# Minibinder substitutions against an Imm-5-like domain-containing protein

Target, an Imm-5-like domain-containing protein from Spirochaetota: MRDRRFVALHRGGELTPTDHRLLMVWALACTYHVRTWTSLEFNPSLLQALHTAQEWIDGKATTGDAMKASRAVHAEAKGIGDPIEQLLARCVGQAVATAHMADHCLGPAWYAIKIVREVGGSVDVERAWQLEQLSLLPPHLVILVSTAPKFTGNRSMPVSTD

Starting minibinder: MTARERALAETRELIRIVLSLMEKLAKIYDKTKSPIVFQMFRILVKFLAIFLIMEDRLTGGPRGRLTPAEEAEEEKEWQ

Predicted starting complex, target first:
Amino acid sequence: MRDRRFVALHRGGELTPTDHRLLMVWALACTYHVRTWTSLEFNPSLLQALHTAQEWIDGKATTGDAMKASRAVHAEAKGIGDPIEQLLARCVGQAVATAHMADHCLGPAWYAIKIVREVGGSVDVERAWQLEQLSLLPPHLVILVSTAPKFTGNRSMPVSTD
Amino acid sequence: MTARERALAETRELIRIVLSLMEKLAKIYDKTKSPIVFQMFRILVKFLAIFLIMEDRLTGGPRGRLTPAEEAEEEKEWQ
Repeated sequence: MRDRRFVALHRGGELTPTDHRLLMVWALACTYHVRTWTSLEFNPSLLQALHTAQEWIDGKATTGDAMKASRAVHAEAKGIGDPIEQLLARCVGQAVATAHMADHCLGPAWYAIKIVREVGGSVDVERAWQLEQLSLLPPHLVILVSTAPKFTGNRSMPVSTD
Repeated sequence: MTARERALAETRELIRIVLSLMEKLAKIYDKTKSPIVFQMFRILVKFLAIFLIMEDRLTGGPRGRLTPAEEAEEEKEWQ
């Protein structure tokens, strides 16, 4: 069952449109930052999908536009042979999918860590950066993300209940 | 209990305490919008980062916090 704190108000959850957009901003930040660990460029289809996510933040693209872009990226990723390139494509697809369901914002943080491991980088450095970047958001969103099991990786910690 | 298991339990207790304090400060911030409260909250986020890194190192280091089965299940959700 999805955490209602990540579910948009119009879907019966608790997430305001403003908070939803802020989570997308953080997801994109994590996505762009992972490139500090690899020389890979975003190919044109990834750049187009990232542009759609930015337009969605700005109110210039619909959630449907973002979903279509995310699905196209995920489909492309299946055919990518290079492991790091594939992880990068999946990272982008998850960032853009945040427009549909906000808990996808946790995906770029997850895939960034996988990329850092693959290139032999420091997971500690990247995790610290993700938290520092997150701390720029309103405190209630920092708590939301910091208590999400997919972000902490601690499956034994309770999900927020009530 | 091994020394590693004790350290892990202590780290998880610190994480719980920091998150509780963050929740309290977040409520105060929502009411006051105090820049000082915001900075106190950000300091707690730095401690949270330290404790999460400690937990990560105690549970498996380079392999992360999830088992391979849990990683595979999570990737299905991302599809």

All structures and binding changes here were computed by a model that assesses predicted interfaces; none was measured.

## L66R

L66R probably left the binder holding the target much more tightly, and the mutant became the running best. In the loop before binder helix 3, L66 had packed against target W110 and R155. The arginine instead lay near target R117, a like-charge pairing that does not explain the gain. The benefit may have been indirect, since binder R42 made closer contact with target S135 and binder E71 settled against target K114.

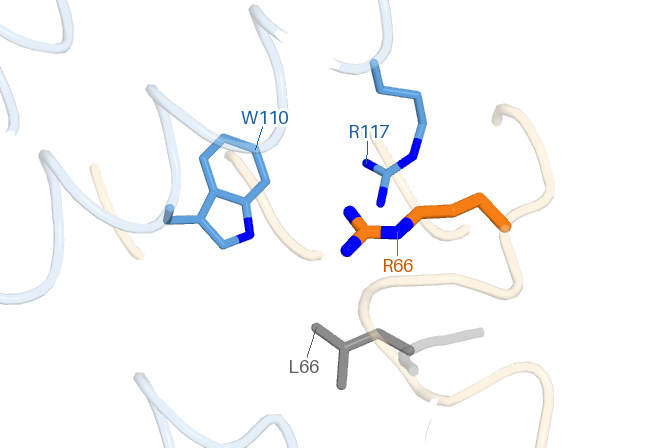
L66R near target W110 and R117, with the old binder laid onto the new pose, the old side chain gray, the new one orange and target residues blue. Each close-up shows one of several predicted models, with close polar atoms joined by dashes; some don't hold up in repeat predictions, and the text doesn't count them.

## R42Y

With R42Y in place, predicted binding was much weaker than for the running best. On binder helix 2, R42 had formed a salt bridge with target E132 and hydrogen bonds with S135. Tyrosine, which has no charge to offer E132, instead touched target A29, H33 and W129. The pose shifted, and binder V45 lost target L131 and S135, suggesting that the arginine helped hold this helix in register.

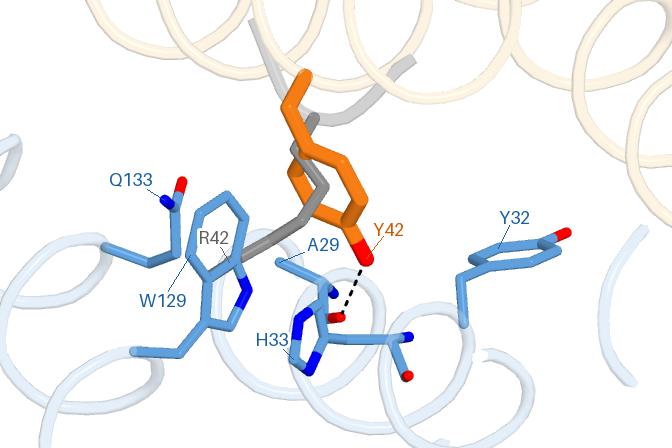
R42Y with target A29, Y32, H33, W129 and Q133, the old binder laid onto the new pose.

## R66E

The modelled interaction between the target and the R66E mutant suffered. Glutamate removed the like-charge pairing with target R117 and formed a salt bridge with target R155. However, the pose shifted, and binder helix 3 lost the packing of E71 on target K114 and the hydrogen bonds from E74 and E75 to target W110 and Y111. Those losses apparently outweighed the better local charge match, and R66 stayed.

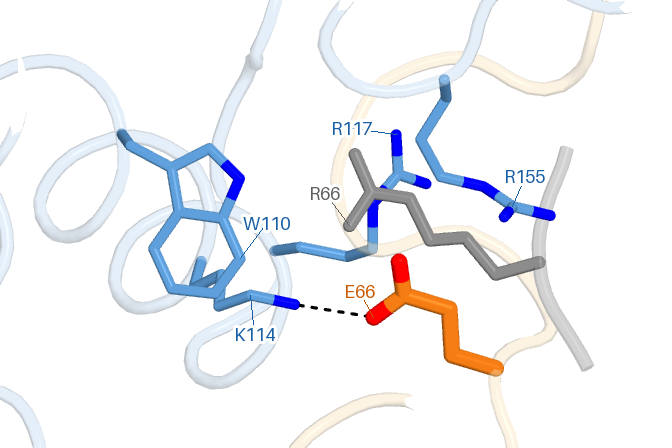
R66E with target W110, K114, R117 and R155.

## E77S

For E77S, the predicted outcome was essentially no change in binding. E77, near the end of binder helix 3, had formed a salt bridge with target R155, whereas the short serine only grazed target K150. The ion pair seemed to be worth little, as is common where water competes for the charges. The running best stood.

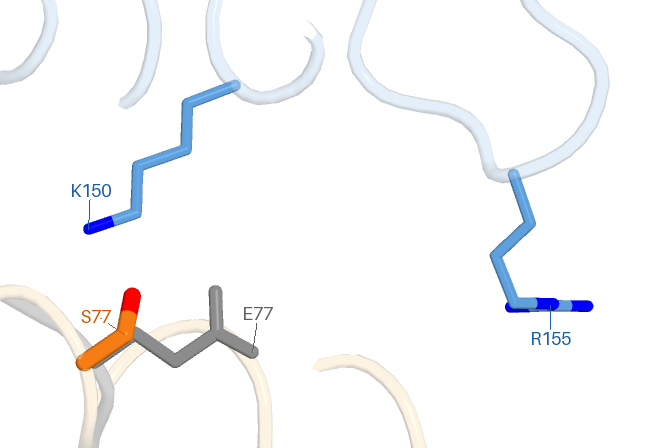
E77S with target K150 and R155.

## L48W/R63T

L48W/R63T probably tightened binding, and the mutant became the running best. On binder helix 2, L48 had hardly reached target S146, while tryptophan packed against target L131, S146 and F151. In the binder loop, R63 had donated hydrogen bonds to the backbone of target K150 and F151 but lay near the like charge of target R127. Threonine packed against target I113, V123 and R127.

Binder G64 also gained a backbone hydrogen bond to target R117, and binder I53 packed on target R127, although binder L19, V45 and D56 each lost a contact. Added packing and relief of repulsion were both plausible causes, and this mutant could not separate the two substitutions.

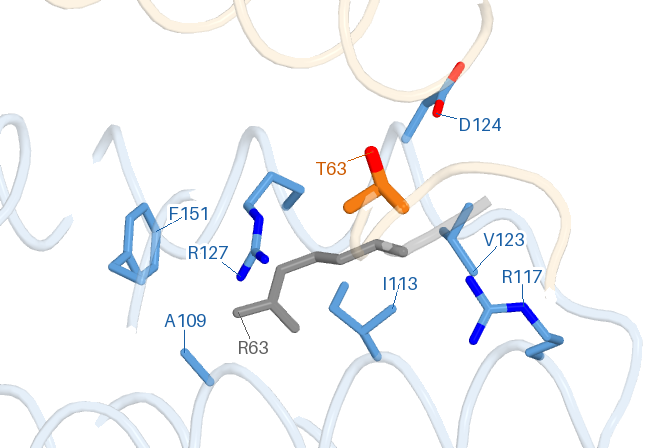
R63T with target A109, I113, R117, V123, D124, R127 and F151.

## E5R/D56L

With E5R/D56L in place, binding was predicted to be weaker than for the running best. E5 on binder helix 1 had accepted a hydrogen bond from the backbone of target S160, and arginine found no lasting partner. On helix 2, D56 traded a salt bridge with target R155 for leucine packing on target V123 and D124. Some packing appeared elsewhere, but binder F38 and R42 lost target L136, and binder V45 lost target V142. Either substitution could have been responsible, and neither was kept.

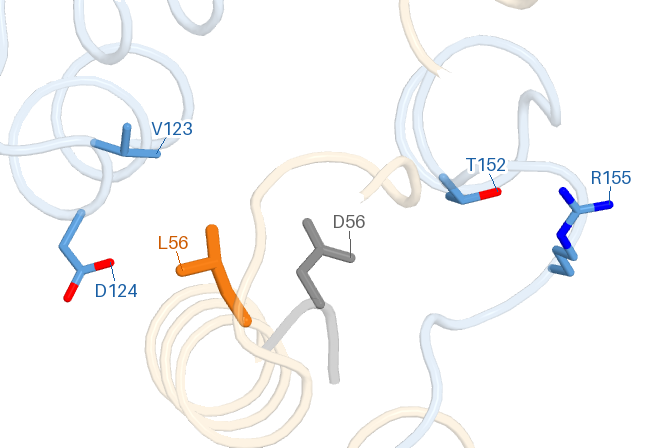
D56L with target V123, D124, T152 and R155.

## W48L/E77Q

The computed interaction between the target and the W48L/E77Q mutant benefited, making it the running best. Restoring leucine at binder position 48 gave up the tryptophan's packing on target L131, S146 and F151, while binder L19 regained target T147 and binder V45 regained target L131. At position 77, glutamate had by now only skimmed target K150, and glutamine lightly touched target W110 and K150.

The tryptophan was therefore dispensable and may have crowded its neighbours, although the gain could not be assigned to either substitution alone. R66, T63 and Q77 were carried forward.

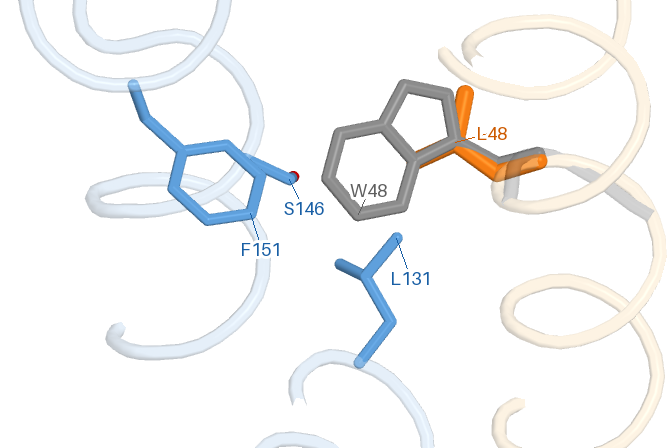
W48L with target L131, S146 and F151.

## F41M/W78S

The predicted outcome of F41M/W78S was a steep decline in binding. F41 on binder helix 2 had covered target P139, V142 and I143, and methionine no longer reached V142. W78 on helix 3 had packed against target Q94, L106, G107, W110, Y111 and K150, with a backbone hydrogen bond to Q94. Serine kept no stable contact, and the pose shifted. Losing the large indole ring was the likelier cause, though it was not tested alone.

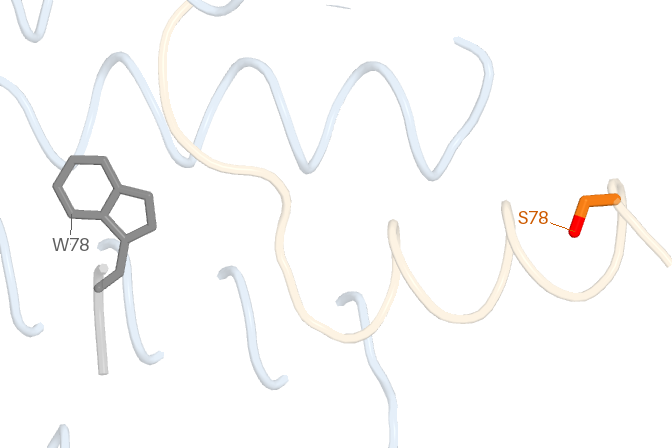
W78S, with the old binder laid onto the new pose and no target residue close enough to be drawn.

## T63Q

T63Q probably loosened the binder's hold on the target. Threonine had packed against target V123 and R127, while the longer, polar glutamine only brushed target R117. Packing was also lost between binder V45, I53 and E71 and target V142, R127 and K114, respectively. A compact residue seemed to seat this loop better, and T63 was retained.

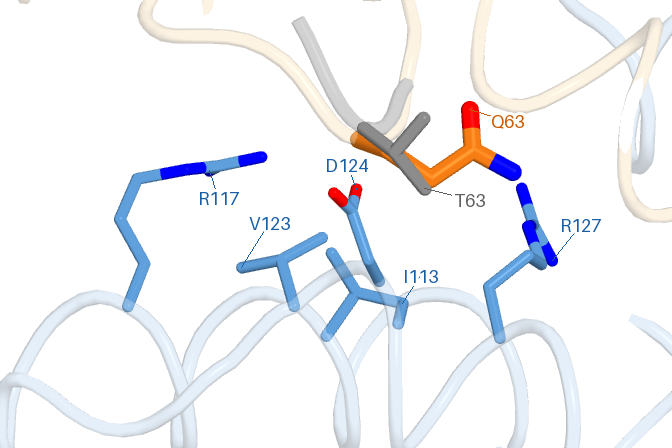
T63Q with target I113, R117, V123, D124 and R127.

## Y29R/R42K

With Y29R/R42K in place, modelled binding fell far below that of the running best. Y29 on binder helix 1 had rested on target P139, which arginine scarcely touched. Lysine at binder position 42 kept the positive charge but made only faint contact with target E132 and S135. Binder F38 also lost target L136 and P139, and binder F41 lost target I143. Arginine's reach and multiple hydrogen-bond donors may matter at 42, but the missing ring at 29 could also have contributed.

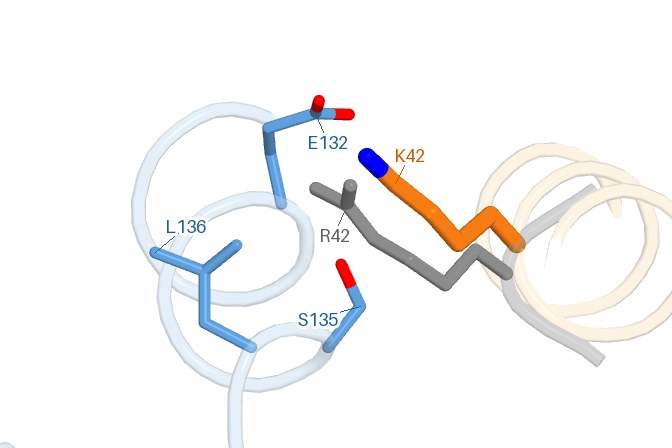
R42K with target E132, S135 and L136.

## E23L

The predicted interaction between the target and the E23L mutant was largely unaffected. E23 on binder helix 1 had made only marginal contact with target I143, and leucine packed against it. Although this was a better chemical match, it apparently added little at a residue already covered by binder M22 and F41. The substitution was not kept.

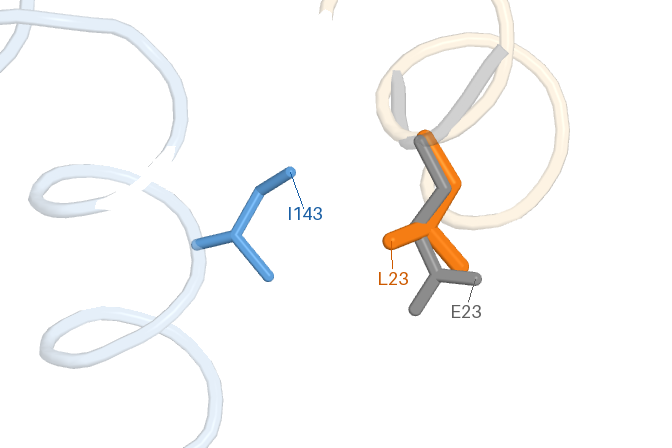
E23L with target I143.

## E70Q

For E70Q, the computed outcome was no appreciable change in binding. E70 on binder helix 3 had formed a salt bridge with target R155, and the neutral glutamine had no consistent partner. As with E77S, an ion pair to this target loop residue appeared expendable. The running best remained as it was.

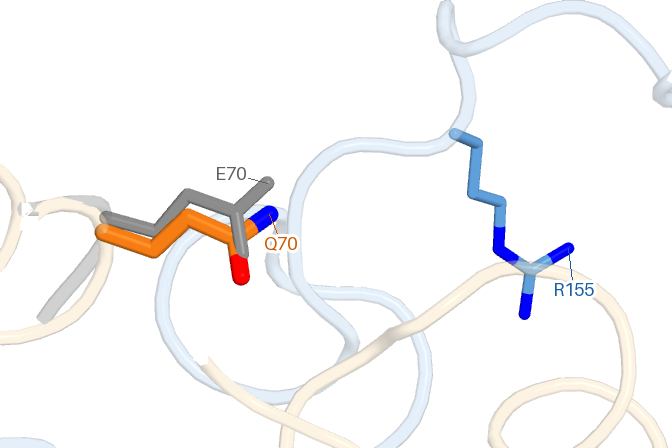
E70Q with target R155.

## T63M

T63M probably left the binder holding the target less tightly. Methionine preserved the loop's packing on target V123 and R127 and added target I113, but binder I53 lost its contact with R127. Together with T63Q, this suggested that longer side chains, whether polar or hydrophobic, disturbed the fit around target R127. Threonine again stayed.

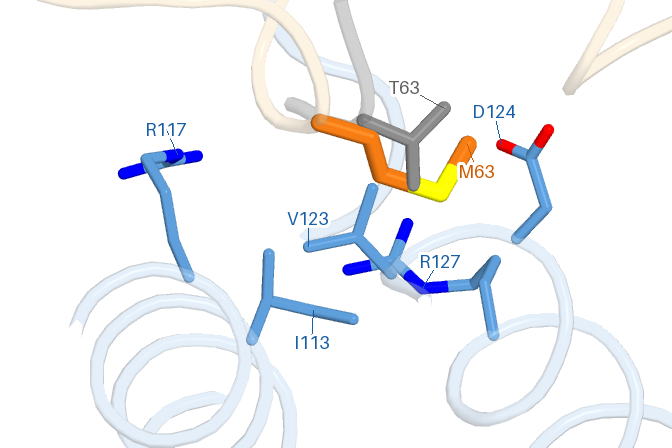
T63M with target I113, R117, V123, D124 and R127.

## V45L/E71Q

With V45L/E71Q in place, predicted binding was weaker than for the running best. Leucine on binder helix 2 touched the same target residues as valine had: L131, S135 and V142. On helix 3, glutamine replaced the salt bridges from E71 to target K114 and R117 with hydrogen bonds and removed a like-charge pairing with target E118. Binder M22 lost target I143, and binder F38 and R42 lost target L136. The bulkier leucine may have pushed these neighbours away, though the lost charge was also a candidate.

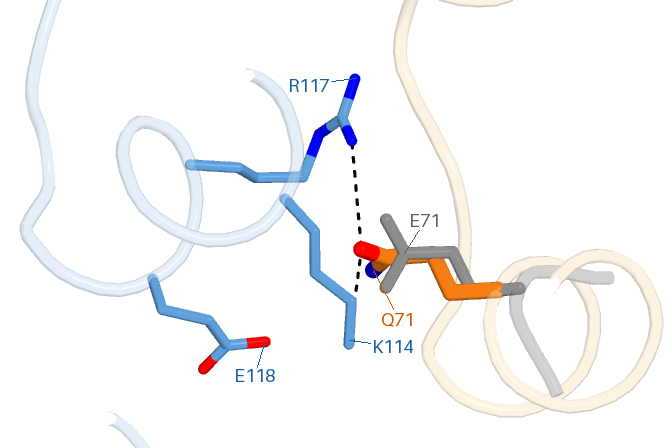
E71Q with target K114, R117 and E118.

## E71Q/E74D

The modelled interaction between the target and the E71Q/E74D mutant was about the same as for the running best, which stood. On binder helix 3, Q71 hydrogen-bonded to target K114 in place of the glutamate's salt bridges. The shorter D74 still packed on target W110 but lost the hydrogen bond to it. Tolerance of E71Q here pointed toward V45L as the cause of the preceding decline, without isolating it.

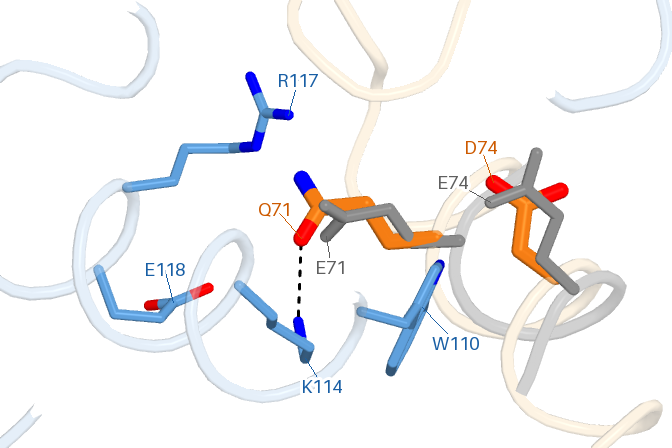
E71Q/E74D with target W110, K114, R117 and E118.

## D56E

The predicted outcome of D56E was a decline in binding, and it was not kept. In the running best, D56 on binder helix 2 made only slight contact with target T152. The longer glutamate reached target R127 to form a salt bridge, and binder I53 gained packing on target A128. These added contacts did not account for the result.

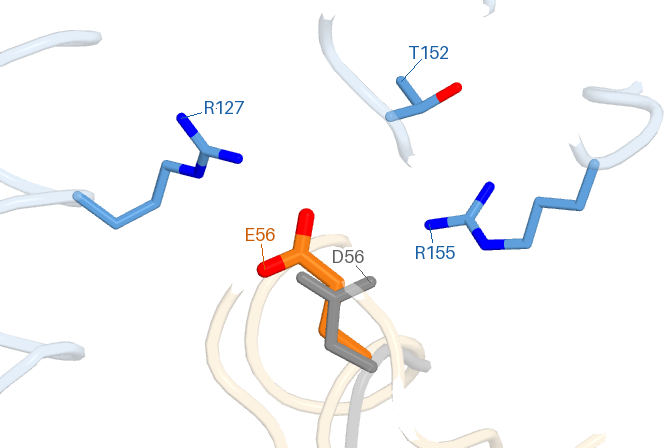
D56E with target R127, T152 and R155.

## Y29F

Y29F probably left the binder holding the target just as tightly. Both side chains on binder helix 1 packed against target P139, as aromatic rings often do with proline. The ring therefore seemed to supply the contact, with little help from the hydroxyl. The running best kept its tyrosine.

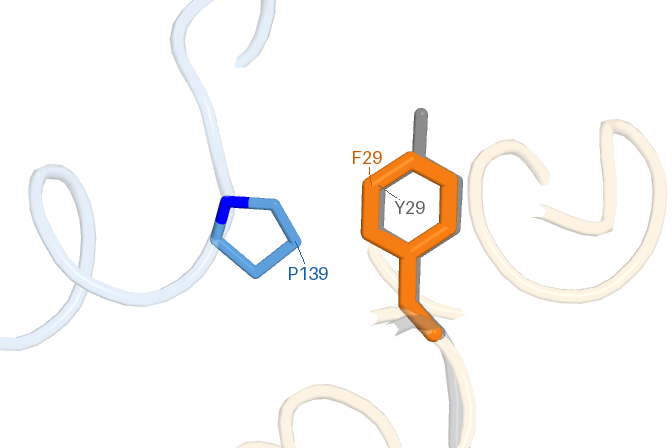
Y29F with target P139.

## R42Y/E75R

With R42Y/E75R in place, computed binding was weaker than for the running best, and the binder adopted a different pose. Tyrosine again abandoned target E132, S135 and L136 for target A29, H33 and W129. E75 on binder helix 3 had formed a salt bridge with target R90, packed on target W110 and Y111, and hydrogen-bonded to Y111. Arginine held none of these contacts. The charge reversal looked ill-suited to this basic patch, but R42Y had already been damaging alone, so the share due to E75R was unclear.

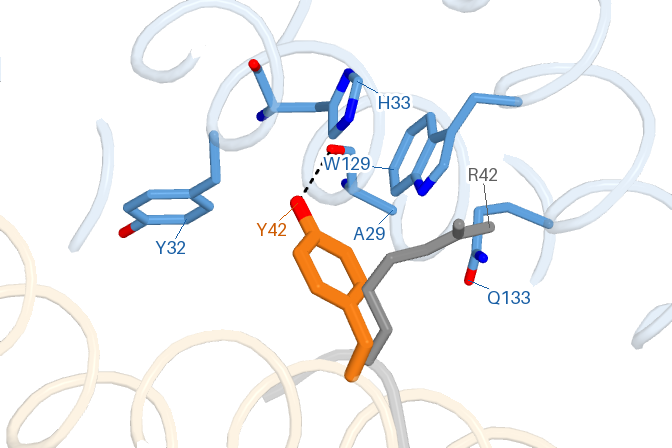
R42Y with target A29, Y32, H33, W129 and Q133, the old binder laid onto the new pose.

## The final design

The best design overall carried R63T, L66R and E77Q. It was predicted to bind much better than the starting minibinder, with a confidently modelled interface.

Final sequence: MTARERALAETRELIRIVLSLMEKLAKIYDKTKSPIVFQMFRILVKFLAIFLIMEDRLTGGPTGRRTPAEEAEEEKQWQ

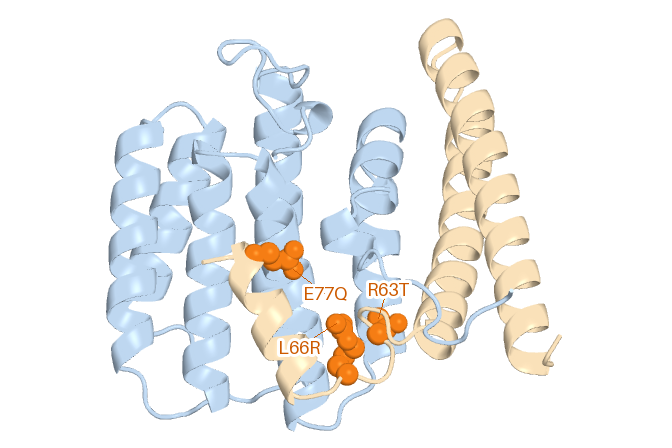
The whole final complex, with the target pale blue, the binder pale orange and the side chains that differ from the start as orange spheres.

## What this target wants from a binder

The predictions favored hydrophobic cover over target L131, L136, P139, V142 and I143, supplied by binder M22, Y29, F38, F41, V45 and A49. Either tyrosine or phenylalanine served at 29, and extra bulk at 45 or 48 was not needed. Beside this patch they favored arginine at binder position 42, pairing with target E132 and S135. Every mutant that replaced it fared worse. Binder K46 and R57 added salt bridges to target E132 and D124, but were never varied.

In the binder loop, the predictions favored a compact threonine at 63, against target V123 and R127, and arginine at 66 despite the positive charges nearby. On helix 3, they supported keeping the large W78 against target L106, G107, W110 and Y111, and the acidic E75 facing target R90, although both were changed only in double mutants. Binder positions 23, 70, 71, 74 and 77 appeared more tolerant.

The predictions argued against longer side chains at 56 and 63, and against adding contacts for their own sake. New salt bridges from 56 and 66 accompanied weaker modelled binding, while those from 70 and 77 to target R155 could be removed at little cost.